User: The target is a bacterial steroid Delta-isomerase, with this sequence: MPTSADMKAVMTRYAALVSAGDAEAVVALYADNATIEDPVGAPIQSGREAIVKFYQGACASGVKIKVLSGPYGSFGNSAAMTAEVLVDVPGQGPTRIELIEVMEFDAQGKISAMRAYWAQEDMKPA
The starting minibinder is: MTEEMKEILRALRVIKEKLLRIKRNKDYNAKKEVRALRFILEIYASMIYYQYKDDPNAEELMAEFEEAIELAEEVFEEIEDADDDDDDDDD

Predicted structure:
Amino acid sequence: MPTSADMKAVMTRYAALVSAGDAEAVVALYADNATIEDPVGAPIQSGREAIVKFYQGACASGVKIKVLSGPYGSFGNSAAMTAEVLVDVPGQGPTRIELIEVMEFDAQGKISAMRAYWAQEDMKPA
Amino acid sequence: MTEEMKEILRALRVIKEKLLRIKRNKDYNAKKEVRALRFILEIYASMIYYQYKDDPNAEELMAEFEEAIELAEEVFEEIEDADDDDDDDDD
Repeated sequence: MPTSADMKAVMTRYAALVSAGDAEAVVALYADNATIEDPVGAPIQSGREAIVKFYQGACASGVKIKVLSGPYGSFGNSAAMTAEVLVDVPGQGPTRIELIEVMEFDAQGKISAMRAYWAQEDMKPA
Repeated sequence: MTEEMKEILRALRVIKEKLLRIKRNKDYNAKKEVRALRFILEIYASMIYYQYKDDPNAEELMAEFEEAIELAEEVFEEIEDADDDDDDDDD
């Protein structure tokens, strides 16, 4: 099982890699059978093909992630952070979403689940 | 229709215009743009199916969204078919 410090380091690296537009490197942080629920309540994306599609899209959209607080570790296999996500929305322009991101990790220290907590009222002009 | 719904509707129309242009022009170099547009549509899918699917005042929004999703899947499939013929990742 990854340590609390290991999980925090992965989350910090994740934010940097998405912001750098390095979709391949982001996907490499994930387990092959991992899930994405973003936002929580949306259909769960599962497996390598879905994860590749998700981050290719996020990186193509120029998503930037800034950690606002944390990451916070645990005695278990999960860590969390709050973050500011910037994305350009066609017809709207630069958009800011402030959210909570929670990740679970497998025994090899790969991300096994990612959940992002936000809703429409959290989308603000950047 | 609320201002929030109007914002989404405006974005959907811009996305549809972009997808139609890509499809009409057979612009196989638009892979990055199609991925970005599809990503944004998936964000709005979450909002629409969570907040608006049962809202009687959202009928126009739902119709525009369904059309945009169909178009995006169609364009995405055309790009994927061209991908199989080309080395499009530029790797």
Where does it sit?

Model: Its first two helices lie across the target's P39–P43 loop, the F54–S61 helix, the V87–Q92 stretch and the W118–M123 patch. All structures and binding changes here are computed, not measured. The best design so far serves as the template for each candidate.

User: The first candidate is I15V+I40L+S46L. Binder I15 touches target P90, I40 touches V89 and P90, and S46 touches P39. Is the effect on affinity positive, negative or null?

Model: Strongly negative, as predicted. V15 keeps P90, and L46 extends to target A42 and P43, but L40 loses V89. Poorer shape matching may be responsible, though no mutation is isolated.

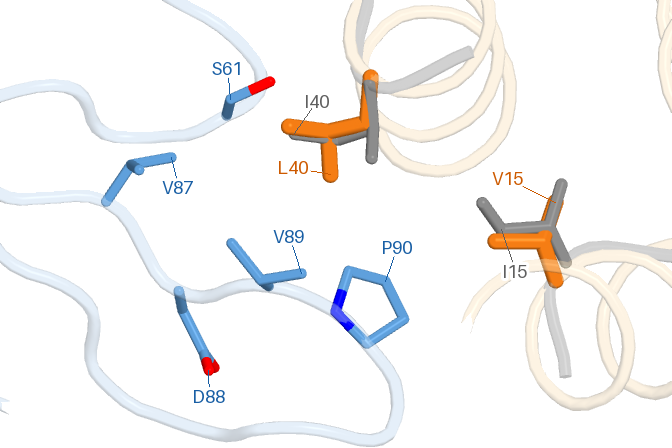
I40L and I15V near target V89 and P90, with old side chains gray, new ones orange and target residues blue. Dashes in these pictures mark polar contacts in a single prediction; only those that persist from model to model count as bonds in the text.

User: Binder R38 lies against target K53, a like charge. Does R38E+I40W+S46H bind better or worse?

Model: Neither; the prediction is about the same. E38 removes that repulsion, H46 shifts to target A42 and P43, and W40 adds V87, M123 and a hydrogen bond to S61. Losses may offset this: binder A36 gives up its own S61 bond, and R35 now approaches K53.

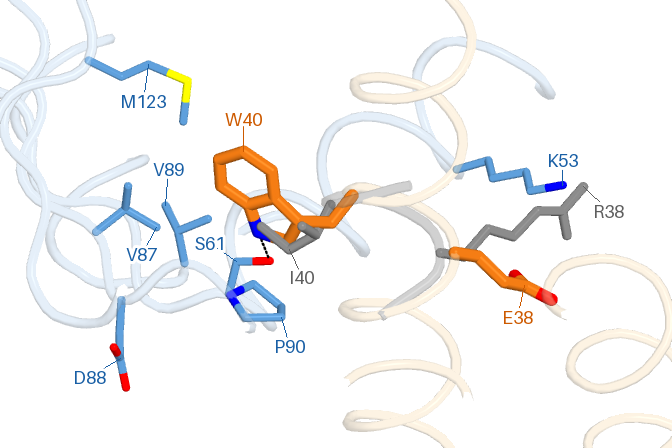
I40W and R38E with target K53, S61, V89 and M123.

User: Binder A11 grazes target V89, P90 and Q92, M47 contacts W118, Q120 and M123, and Q51 hydrogen-bonds to Q120. True or false: A11S+M47I+Q51E costs binding.

Model: False; it gains predicted binding and becomes the template. S11 hydrogen-bonds to target Q92 and the P90 backbone. That small hydroxyl may outweigh the losses, as I47 keeps only Q120 and E51 drops its bond.

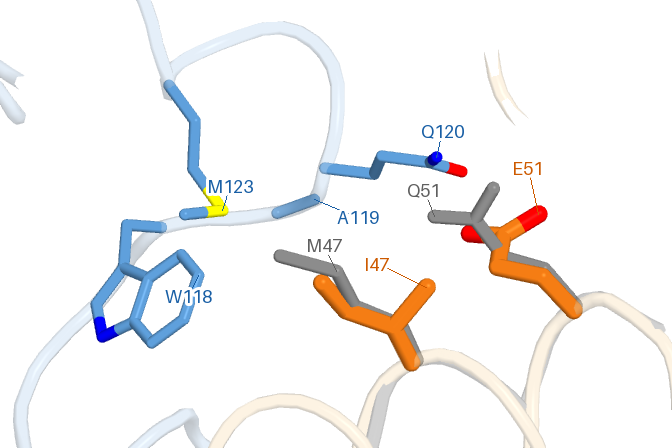
M47I and Q51E with target W118, Q120 and M123.

User: Binder E7 has a backbone hydrogen bond with target Q92, R38 is still near K53, and I43 now touches M123. Would E7A+R38L+I43M be worth keeping?

Model: Yes, predicted binding improves, so all three carry forward. A7 preserves the bond, L38 removes the like charge, and flexible M43 spans target W118 and M123. Less repulsion and fuller hydrophobic packing could both contribute.

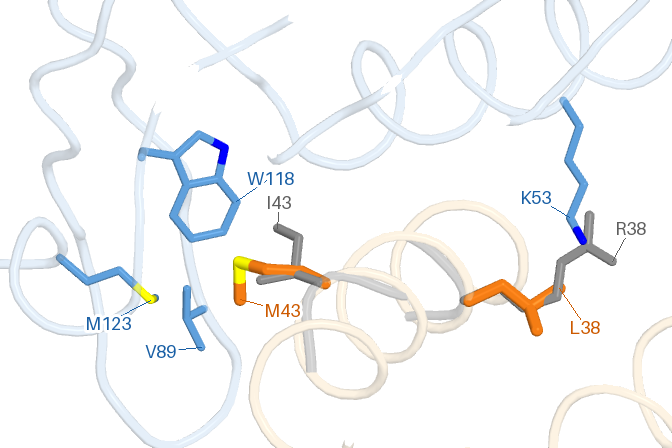
I43M and R38L with target K53, W118 and M123.

User: Binder R10, E59 and D91 make no lasting target contact. Would you expect R10K+E59K+D91N to destabilise the complex?

Model: No, stability likely stays the same, as does the template. K10 only brushes target G91, and the others remain outside the interface.

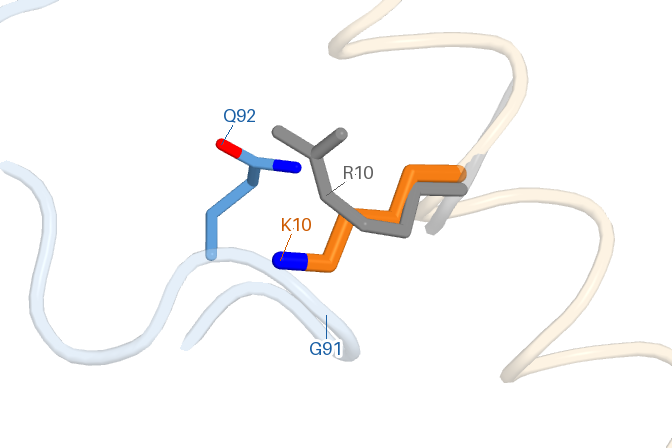
R10K beside target G91 and Q92.

User: Binder V14 rests on target P90 and G91, F39 on F54, G57, A58 and V63, and I47 on W118 and Q120. Does V14I+F39W+I47P hurt binding?

Model: Yes, predicted binding suffers. W39 adds target S61 and a hydrogen bond to the F54 backbone, and P47 keeps its partners, but I14 loses G91 and binder I40 loses V89. Proline may also strain the second helix.

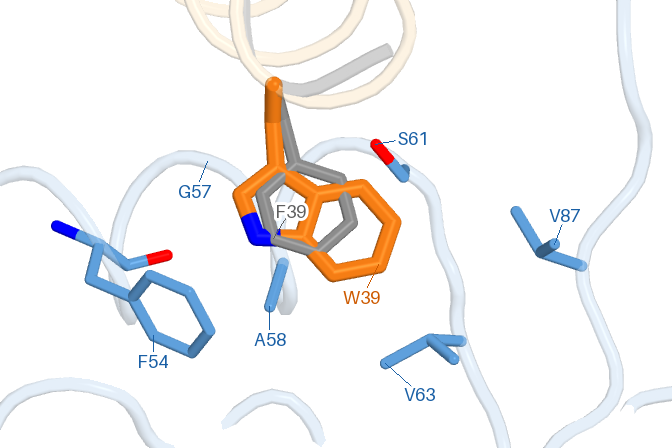
F39W with target F54, G57, A58, S61 and V63.

User: I15V+F39L+S46W changes the binder residues facing target P90, the F54 helix and P39. Is its effect positive, negative or null?

Model: The predicted effect is strongly negative. V15 keeps P90 and W46 spreads along the P39 loop, but L39 loses target F54 and V63. Leucine may underfill the space the ring occupies.

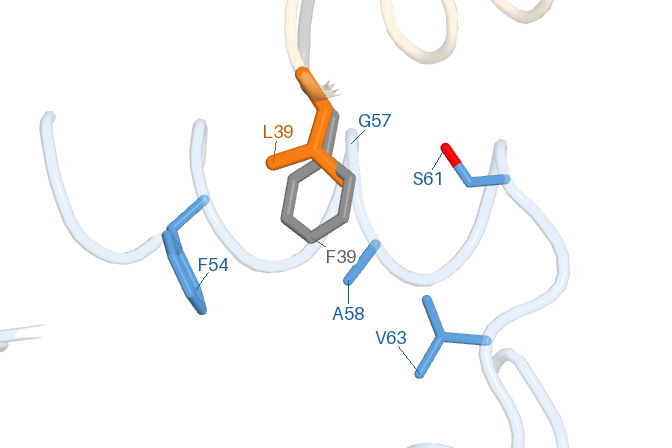
F39L with target F54, G57, A58 and V63.

User: Binder A45 and Y50 have no stable partner, while S46 touches target P39. I'm deciding whether to order A45H+S46T+Y50H. Is it better or worse?

Model: Better by prediction, making it the template. T46 contacts target P39 and A42, H50 hydrogen-bonds to the G41 backbone, and H45 stays clear. An extra methyl and a polar ring plausibly suit this loop's small residues and accessible backbone.

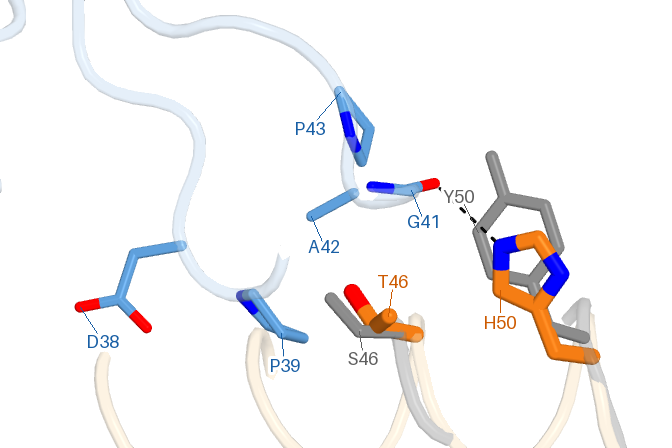
S46T and Y50H with target P39, G41 and A42.

User: Binder A7 bonds to target Q92, A36 sits against A60 and S61, and I40 covers V89 and P90. True or false: A7F+A36Q+I40M loses binding.

Model: True, according to the prediction. F7 adds packing against Q92 and M40 keeps its partners. Q36 trades a backbone hydrogen bond with target S61 for a bond to the D88 backbone, suggesting that a larger residue disturbs the close fit between helices.

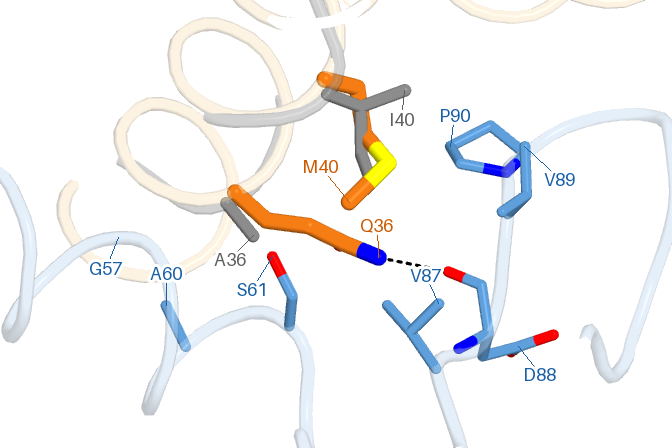
A36Q and I40M with target A60, S61, D88, V89 and P90.

User: Binder E4 skims target Q120, and I15 and I40 both meet P90. Would E4M+I15L+I40S be worth adopting?

Model: No, predicted binding declines sharply. M4 and L15 keep similar contacts, but S40 loses target V89 and binder V14 loses P90 and G91. Small, polar serine probably covers this hydrophobic patch poorly, and a new salt bridge from binder E42 to target K53 doesn't compensate.

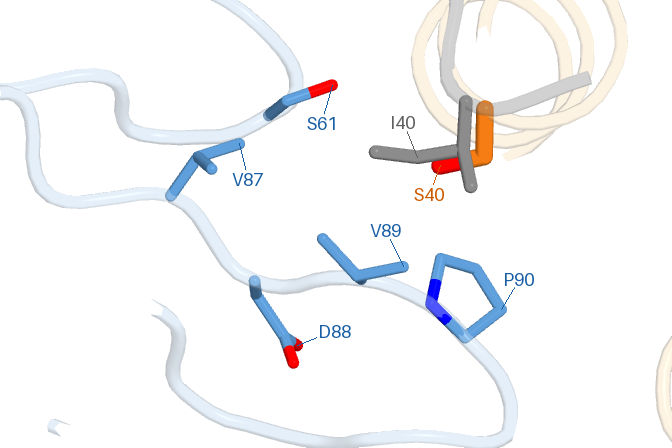
I40S with target V89 and P90.

User: Binder E4 grazes target Q120, A7 bonds to Q92, and R10 is free. Would E4R+A7L+R10E destabilise the complex?

Model: No, predicted stability is about unchanged. R4 lies against target Q120 and E121, E10 brushes G91, and L7 keeps the backbone bond. These peripheral side chains seem to matter little.

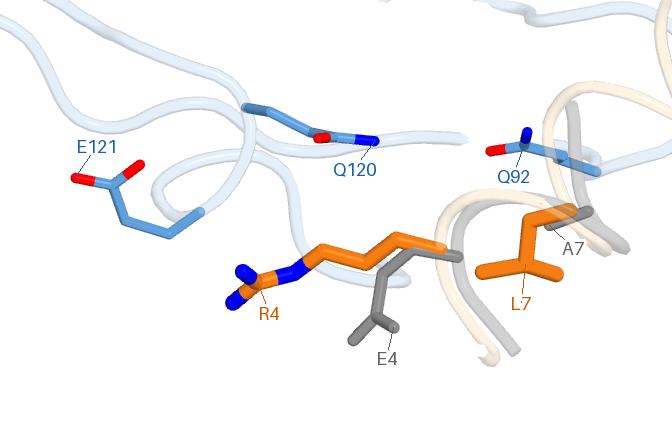
E4R and A7L with target Q92, Q120 and E121.

User: Binder R10, N29 and A63 have no steady hold on the target. Before I order R10K+N29G+A63D, does it hurt binding?

Model: No, it's predicted to be essentially neutral, so the template stays. K10 just reaches target G91, while G29 and D63 remain off the interface.

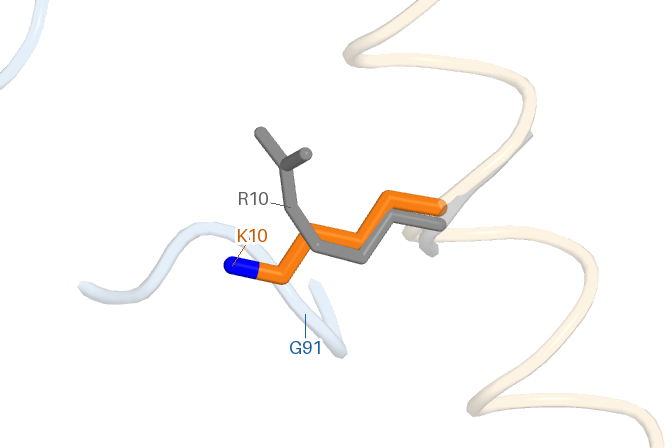
R10K beside target G91.

User: Binder I15 meets target P90, F39 lies along the F54 helix and V63, and I47 touches Q120. Is I15F+F39H+I47L positive, negative or null?

Model: Strongly negative in the prediction. F15 adds target V89 and L47 moves to W118 and A119, but H39 loses S61 and V63, and binder I40 loses P90. The smaller, more polar ring may fit poorly, or F15 may displace I40.

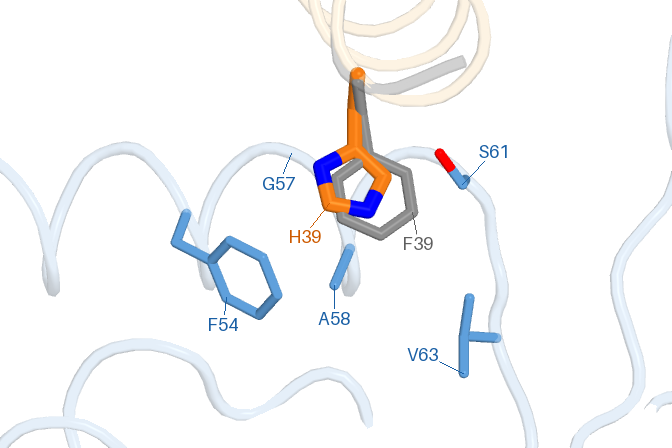
F39H with target F54, G57, A58, S61 and V63.

User: Binder V14 touches target P90 and G91, L37 touches P90, and Y44 hydrogen-bonds to Q92. Does V14P+L37I+Y44I bind better or worse?

Model: Far worse, by prediction. P14 and I37 lose steady contact, I44 merely grazes target V89, and binder S11 loses its P90 bond. Proline may distort the first helix, loosening the hold on this loop.

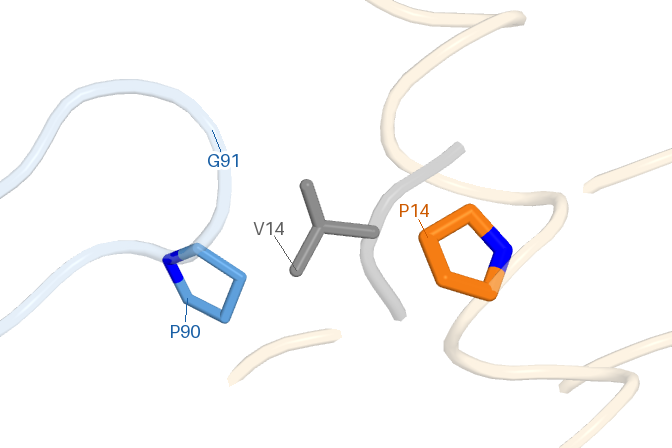
V14P with target P90 and G91.

User: Binder V14 covers target P90 and G91, F39 covers the F54 helix, and Y52 hydrogen-bonds to Q120. True or false: V14W+F39V+Y52Q costs binding.

Model: True; predicted binding falls steeply. The model finds no reliable arrangement for the complex, so contacts can't explain it. Disturbing three separate parts of the interface may be too much.

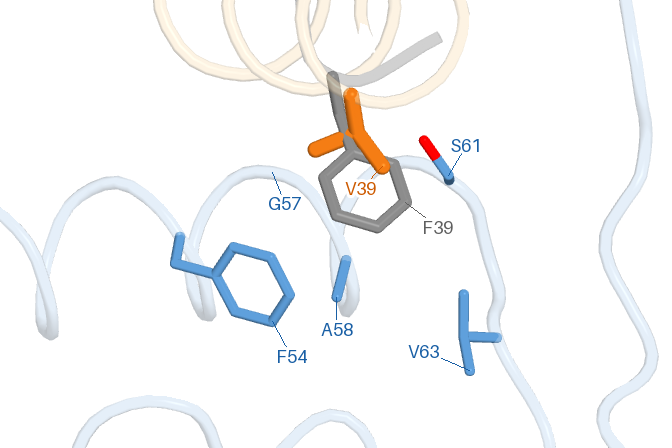
F39V laid onto the earlier design's pose, with target F54, G57, A58 and V63.

User: Binder R10 has no partner, R35 hydrogen-bonds to target Q56, and A36 has its backbone bond with S61. Would R10I+R35V+A36V be worth keeping?

Model: No, predicted binding declines. I10 only skims target G91, both hydrogen bonds disappear, and binder I40 loses V89. Valine cannot replace arginine's polar group and may be too bulky at 36.

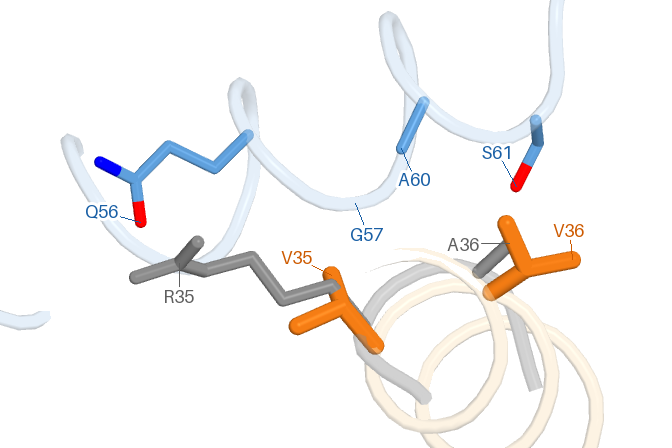
A36V and R35V with target Q56, G57, A60 and S61.

User: Which design comes out best?

Model: The template combining A11S+M47I+Q51E, E7A+R38L+I43M and A45H+S46T+Y50H. It is predicted to bind far better than the start, with a confidently modelled interface.
Its sequence is: MTEEMKAILRSLRVIKEKLLRIKRNKDYNAKKEVRALLFILEMYHTIIYHEYKDDPNAEELMAEFEEAIELAEEVFEEIEDADDDDDDDDD

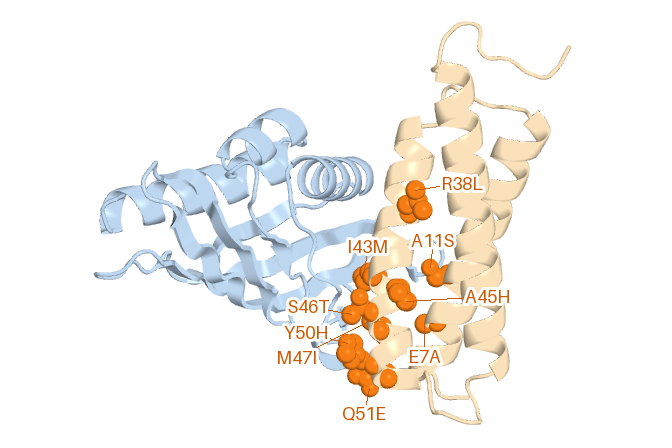
The final complex, with the target pale blue, the binder pale orange and side chains that differ from the start as orange spheres.

User: What does this target want from a binder?

Model: The predictions favor a close hydrophobic fit edged with hydrogen bonds, though grouped mutations leave individual credit uncertain. Binder F39 supplies an aromatic ring against the target's F54 helix, with small A36 beside S61. Aliphatic V14, I15, L37 and I40 surround target P90, and M43 spans W118 and M123. Every candidate changing binder 14, 15, 36 or 39 fares worse in prediction, whereas one carrying W40 holds level.

Around that core, they favor polar binder residues: S11 and Y44 at the target's P90–Q92 segment, R35 at Q56, T46 and H50 at the P39 loop, and Y52 at Q120. They argue against positive charge facing target K53, proline in the binding helices, a small polar residue at binder 40 and bulky hydrophobic ones at 46. Changes away from the interface appear to offer little.